The target is an ATP synthase F1 delta/epsilon subunit N-terminal domain-containing protein from Candidatus Levybacteria: MKPKLNSRTISVVIKNKDGVVFEGDAKALTSINEKGIFDVLPLHENFVSVVRDFIRIHKANGTSQDIKIGEGVIKVIQNKVNVYVGFRA

The starting binder is a 126-residue nanobody: QVQLVESGGGLVQAGGSLRLSCAASGRTSSIHSMGWFRQAPGKEREIVGAIMFLTDFIYYADSVRGRVTISRDYAQNTVYLQMNSLKPEDTAVYYCAAVLAIPGRGPNFGTDVAYWGQGTQVTVSS

Modelled complex:
């Protein structure tokens, strides 16, 4: 498997049972799990974790968006980030 | 190696303010995040807050949100915890903590803490 050339963003999709809560490219994502506060950056290794409380999206344009959540699951594969949360947006 | 030295603890009356400092030295370019934990008598150690160096995101625990501010002096490799409106329940030993960057991973400010300061006592009298 080859790493993506010139990958400077992650592709983020956040969904709940009713549909898409957020979809877009980002420079980074920050959240919290049982191990503490963490970031997901471009070229992050494959990763699956519980997330809770918040997801901070650090957008490519330099702005940020906070998404309040209860609990969810994050899955990171090759710069694609999918989050499934149990709250209604 | 990284060394963390806390200062600024002490005795303060309820409603007062105190500023803690944590100076980092050594191989500080490898630090991913720094922040603060505290441990009160008879309680488990808990996170107070953290700054993530790559994104400048600052996390605050709910128990202190709105009363504390974390800031960073890049030139002096120092992270500050400004505490305002202090309550007796804020009495604790406060520990500075650092997490190192790991290529290809997002380390956790929590279980991945690599370096701890010595701790500084904060006592809030009623």
């Amino acid at each position: 498997m080859k790493p993506k050339l010139n990958s400077r963003t992650i592709s983020v999709v956040i969904k709940n049972k009713d549909g898409v809560v957020f979809e877009g490219d980002a420079k980074a994502l920050t959240s919290i799990n049982e191990k503490g506060i963490f970031d997901v950056l471009p070229l992050h290794e494959n990763f699956v974790s519980v997330v809770r409380d918040f997801i901070r999206i650090h957008k490519a344009n330099g702005t940020s968006q906070d998404i309040k959540i209860g609990e969810g699951v994050i899955k990171v594969i090759q710069n694609k980030v999918n989050v499934y949360v149990g709250f209604r947006a | 190696q990284v060394q963390l030295v806390e200062s600024g603890g002490g005795l303060v009356q309820a409603g007062g303010s105190l500023r803690l400092s944590c100076a980092a030295s050594g191989r500080t370019s490898s630090i991913h995040s720094m922040g603060w934990f505290r441990q009160a008598p008879g309680k488990e150690r808990e996170i107070v807050g953290a700054i993530m160096f790559l994104t400048d995101f600052i996390y605050y625990a709910d128990s202190v949100r709105g009363r504390v501010t974390i800031s960073r002096d890049y030139a002096q490799n120092t992270v500050y915890l400004q505490m305002n409106s202090l309550k007796p329940e804020d009495t604790a030993v406060y520990y500075c903590a650092a997490v190192l960057a790991i290529p290809g991973r997002g380390p956790n400010f929590g279980t991945d803490v690599a370096y701890w300061g010595q701790g500084t006592q904060v006592t809030v009298s009623s």

The site spans the target's strand residues A28, T30, I32, G36 to V40, F47, F54, R56 and H58, and its loop residues K35, L41 and L43 to E45. All mutations are in the binder, numbered sequentially rather than by an antibody scheme. Every structure and binding outcome here is computed, not measured.

## Positions 55 and 111

What does T55K+T111G do to the starting design? Predicted affinity decreases sharply, and no reliable pose emerges. In CDR2, T55 rested against target H58; in CDR3, T111 packed on target K35 and shared a backbone hydrogen bond with it. Lysine adds length and charge while glycine removes a side chain, and either could be responsible.

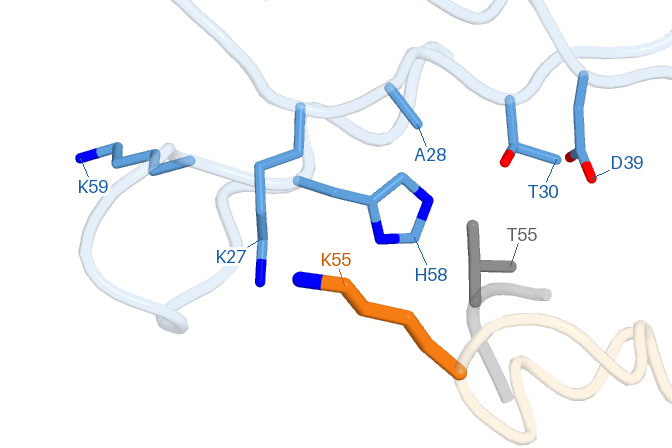
T55K laid onto the earlier pose near target T30, D39 and H58, with the old side chain gray, the new one orange and target residues blue. Dashes in these pictures mark polar contacts in a single prediction; the text counts only contacts that most of the models share.

## Positions 108 and 110

How does N108L+G110E fare? It is predicted to be very harmful, leaving the pose uncertain. N108 hydrogen-bonded to target N33 and the G36 backbone, which leucine's side chain cannot do. G110, in CDR3, only grazed target K35 and G36, and glutamate may not suit the turn of the loop there.

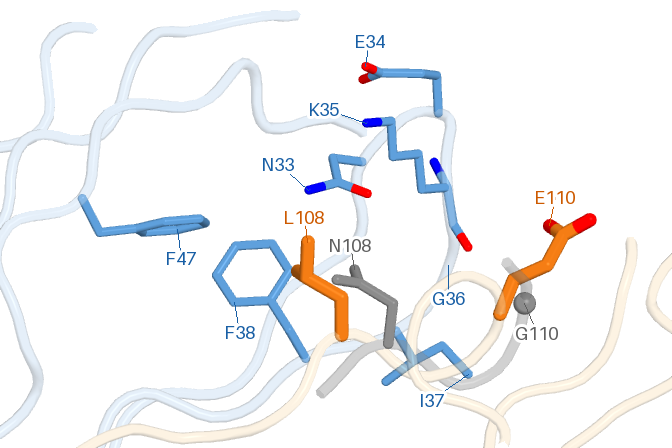
N108L+G110E near target N33, K35, G36 and I37.

## Positions 52 and 55

What follows from M52Y+T55N? The modelled interface deteriorates badly, with no dependable placement of the binder. In CDR2, flexible M52 lay against target I37, and T55 against target H58. A rigid ring may fit the first spot poorly, though asparagine could equally be the cause.

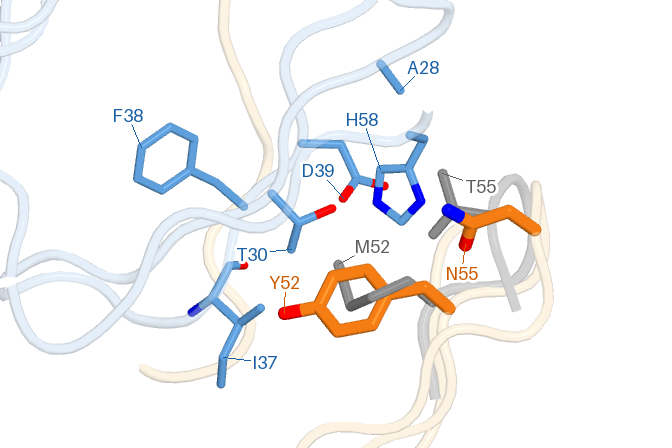
M52Y+T55N laid onto the earlier pose near target I37, D39 and H58.

## Positions 104 and 110

Can two CDR3 glycines take side chains, as in G104Y+G110S? This mutant is predicted to weaken binding greatly and has no trustworthy pose. G104 made a backbone hydrogen bond with target E45, while G110 sat at the edge of contact. Glycine allows backbone angles that other residues resist, so either mutation might distort the loop.

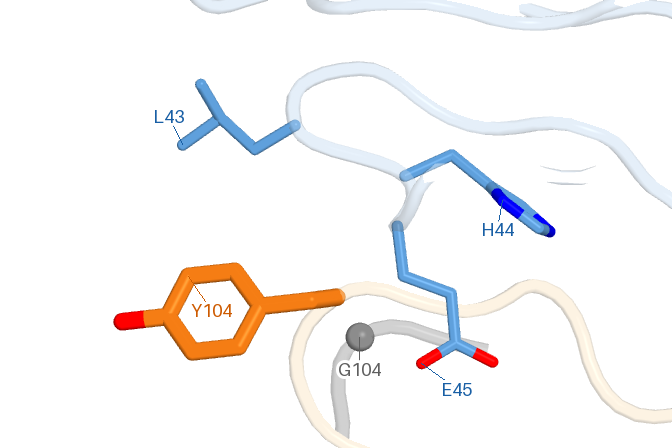
G104Y near target L43, H44 and E45.

## Positions 59 and 105

What is the effect of Y59P+R105S? Predicted affinity decreases. In CDR2, Y59 covered target I32, I37 and F54, whereas proline reaches only the last two. In CDR3, serine gives up the salt bridge from R105 to target E45. Binder N108 also loses its bond to target G36, and new packing on target L41 and H58 apparently fails to compensate.

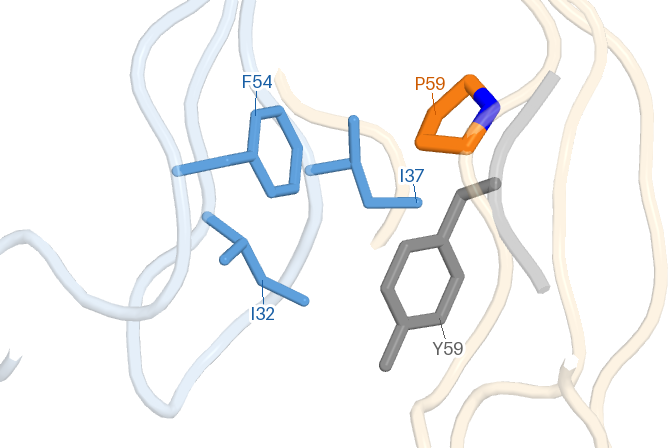
Y59P beside target I32, I37 and F54.

## Positions 105 and 108

Where does R105K+N108I lead? The modelled interface improves greatly, making this the best design so far. Lysine keeps the salt bridge to target E45. Isoleucine gives up asparagine's hydrogen bonds but still packs on target K35 and G36, and binder M52 gains contact with target F38. A branched, nonpolar side chain may suit this strand surface, although the two mutations cannot be credited separately.

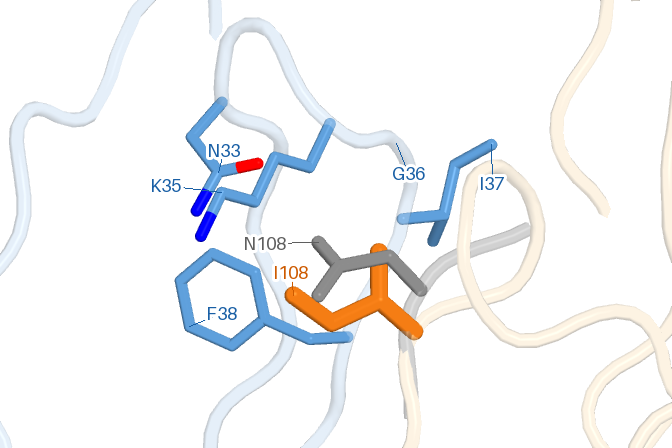
N108I beside target N33, K35, G36 and F38.

## Positions 52 and 105

With R105K+N108I carried forward, what does M52N+K105Q do? It is predicted to be very harmful, and the pose becomes unreliable. M52 lay across target I37, F38 and D39, and K105 paired with target E45. Shorter, polar asparagine probably covers that patch poorly, and neutral glutamine cannot form a salt bridge.

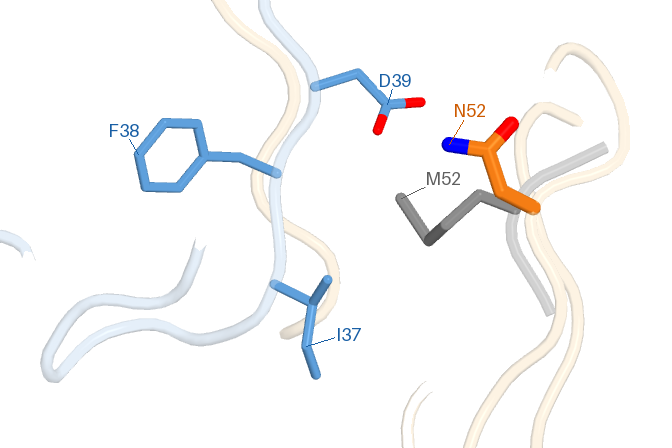
M52N laid onto the earlier pose near target I37, F38 and D39.

## Positions 55 and 110

How do the modest substitutions T55N+G110S behave? Predicted affinity falls steeply, with no convincing pose. T55 touched target H58, and G110 skimmed target K35 and G36. Each mutation has already appeared in a poor mutant, but never alone, so the cause stays unresolved.

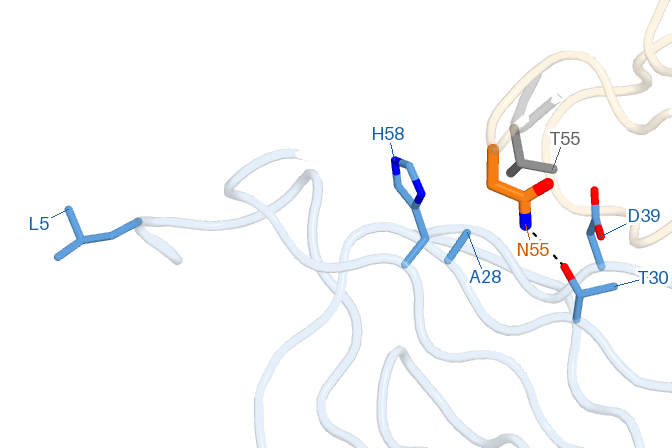
T55N near target A28, T30, D39 and H58.

## Positions 53 and 110

What comes of F53Y+G110F? The modelled interface deteriorates severely, and the binder shifts. Position 53 in CDR2 makes no lasting target contact with either ring. F110 packs on target I37 and bonds to its backbone, the role F109 had, which suggests that the loop has slipped. Binder H32 and P107 gain contacts, but binder I47 and M52 leave target I37, and Y59 leaves target I32.

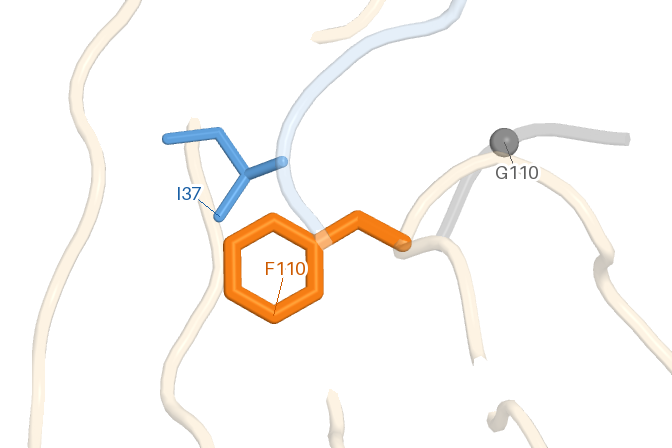
G110F beside target I37, with the old binder laid onto the new pose.

## Positions 106 and 111

What about G106T+T111S? It is predicted to be harmless but no real gain, and is not kept. In CDR3, G106 offered only a backbone hydrogen bond to target H44; threonine bonds to target E45 instead and packs on F38, E45 and F47. Serine preserves the contacts with target K35. Binder I47 loses target I37, which may offset the added packing.

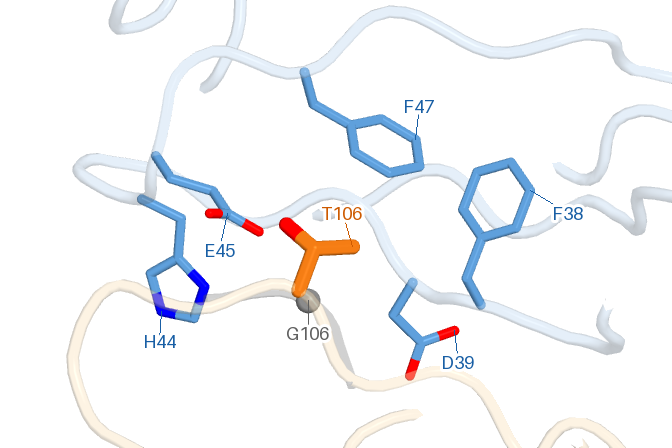
G106T among target F38, H44, E45 and F47.

## Positions 55 and 110 again

How does T55F+G110D compare? It is predicted to weaken binding drastically, and no pose can be trusted. Phenylalanine puts a large nonpolar ring where threonine met target H58, and aspartate puts a charge near target K35 and G36. Every replacement of G110 has accompanied a large predicted loss, which hints that the loop needs glycine.

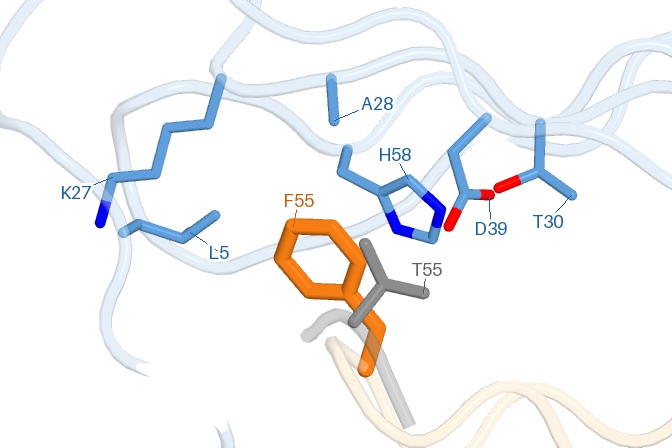
T55F near target T30, D39 and H58.

## Positions 109 and 111

What happens with F109Y+T111I? Predicted affinity decreases greatly, and the binder's placement is uncertain. These CDR3 residues paired backbone to backbone with target I37 and K35 and packed on them. An added hydroxyl or a bulkier branch might upset that pairing, but there are no reliable new contacts to show which.

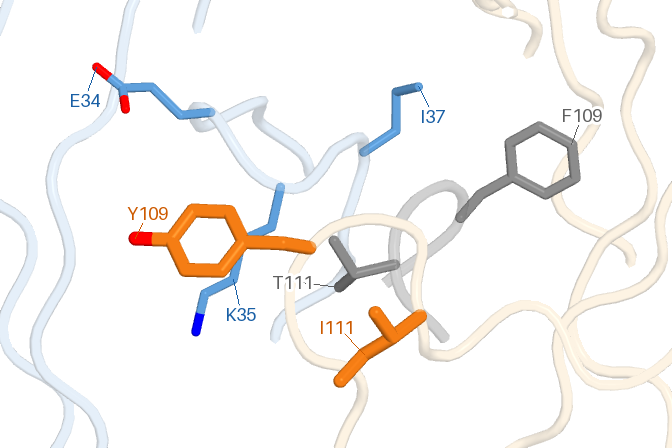
F109Y+T111I laid onto the earlier pose near target E34, K35 and I37.

## Positions 108 and 111

What does trimming side chains with I108S+T111G do? It is predicted to be harmful. Serine still touches target K35 and G36 but offers less nonpolar surface. Glycine retains the backbone bond to target K35 and loses the packing. Binder I47 also leaves target I37, and a new salt bridge from binder D112 to target K35 does not appear to make up the difference.

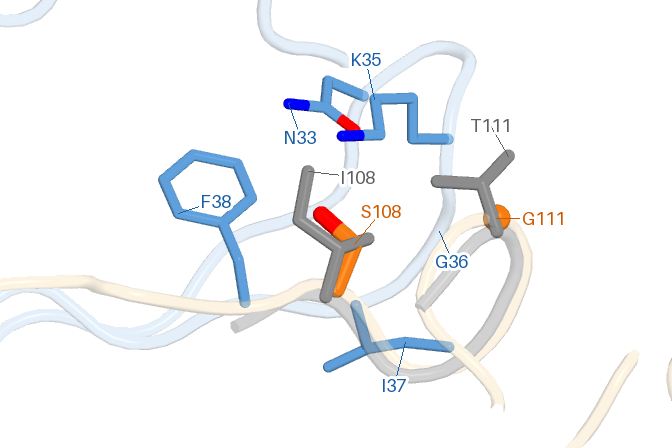
I108S+T111G near target K35, G36, I37 and F38.

## Positions 55 and 106

What results from T55H+G106I? It is predicted to strengthen binding and becomes the best design so far. Threonine only packed on target H58, whereas histidine hydrogen-bonds to target T30, D39 and H58, its ring nitrogens suiting that polar cluster. Isoleucine packs on target F38, D39, V40, E45 and F47, covering a largely nonpolar patch that glycine left open. Binder P107 gains a backbone bond with target D39, while M52 and K105 shed some packing. Either mutation, or both, may supply the benefit.

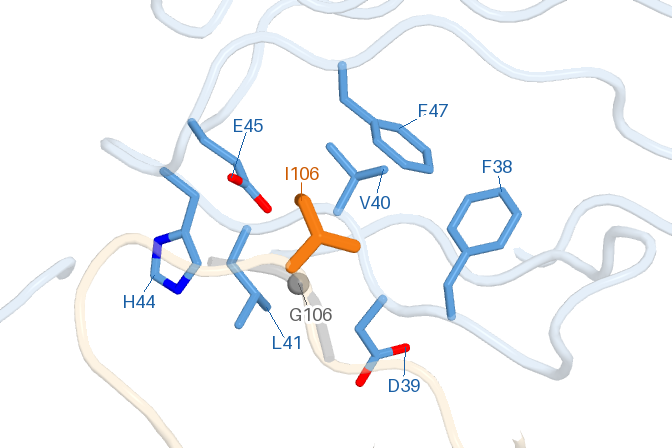
G106I among target F38, D39, V40, E45 and F47.

## Positions 57 and 109

Now that T55H+G106I is included, how does F57Y+F109V fare? The modelled interface deteriorates sharply. In CDR2, tyrosine keeps phenylalanine's contacts with target T30, F54 and R56 and adds H58. Valine keeps the backbone bond with target I37. Although binder I106 trades target D39 for H44, the contacts do not explain so large a loss.

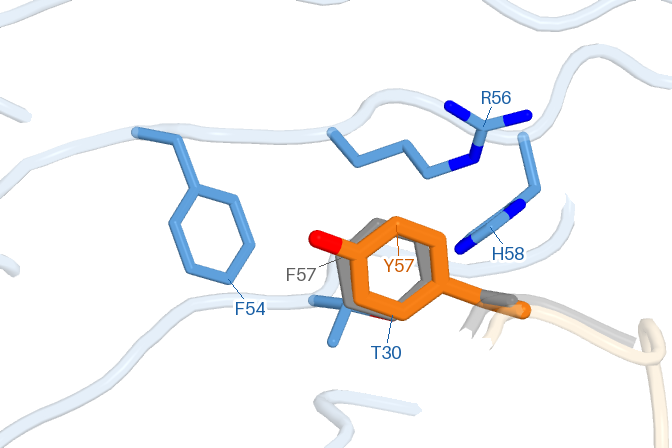
F57Y beside target T30, F54, R56 and H58.

## Positions 54 and 59

What difference does L54M+Y59F make? Predicted affinity is essentially unchanged, and the mutant is not adopted. In CDR2, methionine packs on target L41, which leucine only brushed. Phenylalanine covers target I32, I37 and F54 just as tyrosine did, suggesting that the ring matters more than its hydroxyl.

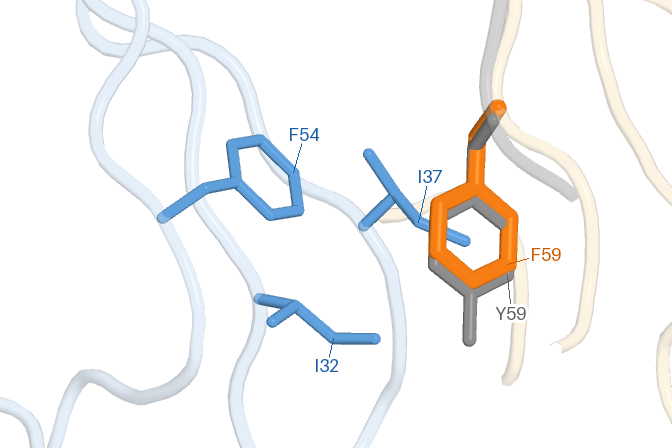
Y59F beside target I32, I37 and F54.

## Positions 32 and 55

Can asparagines stand in for histidines, as in H32N+H55N? The swap is predicted to be very harmful. In CDR1, H32 bonded to and packed on target D39, but N32 makes no steady contact. N55 keeps the bond to target T30 and loses those to D39 and H58. Binder I106 and P107 also lose contacts with target D39, so the shorter side chains seem to unravel the network around it.

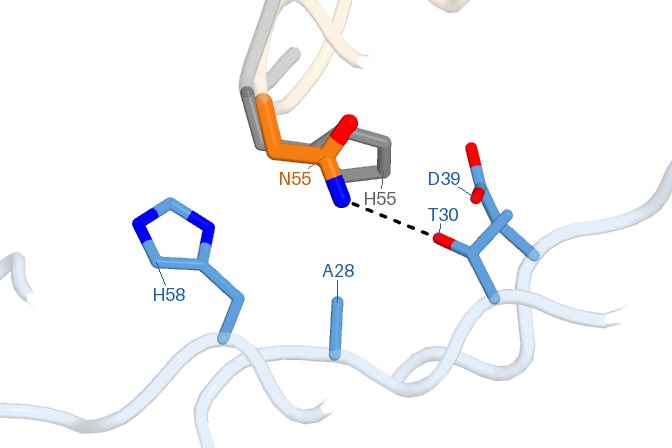
H55N near target T30, D39 and H58.

## What the target wants

The best design overall carries T55H+R105K+G106I+N108I, and its confidently modelled interface is a large predicted improvement on the start: QVQLVESGGGLVQAGGSLRLSCAASGRTSSIHSMGWFRQAPGKEREIVGAIMFLHDFIYYADSVRGRVTISRDYAQNTVYLQMNSLKPEDTAVYYCAAVLAIPGKIPIFGTDVAYWGQGTQVTVSS

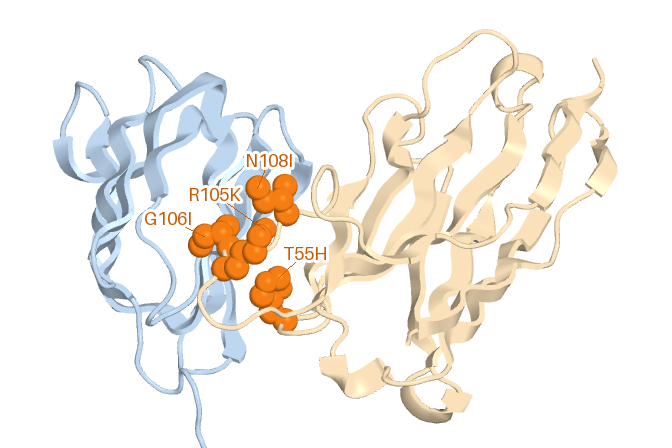
The final complex, with the target pale blue, the binder pale orange and side chains that differ from the start as orange spheres.

The predictions favor a CDR3 that runs along the target's backbone, with binder G104, P107, F109 and T111 bonding to target E45, D39, I37 and K35 respectively. They favor isoleucine at binder 106, over target F38, V40 and F47, and at 108, against target K35, G36 and F38. Histidines at binder 32 and 55 suit target D39, with H55 also reaching T30 and H58. The nonpolar patch of target I32, I37 and F54 is best covered by binder I47, M52, F57 and an aromatic ring at 59. A positive residue at 105, near target E45, is the safer choice, though it is not among the final design's steady contacts.

The predictions disfavor replacing G104, G110, M52, F57 or F109, placing lysine, asparagine or phenylalanine at 55, and using proline at 59 or serine at 108. Because every mutant carries two mutations, these preferences for single positions remain inferences.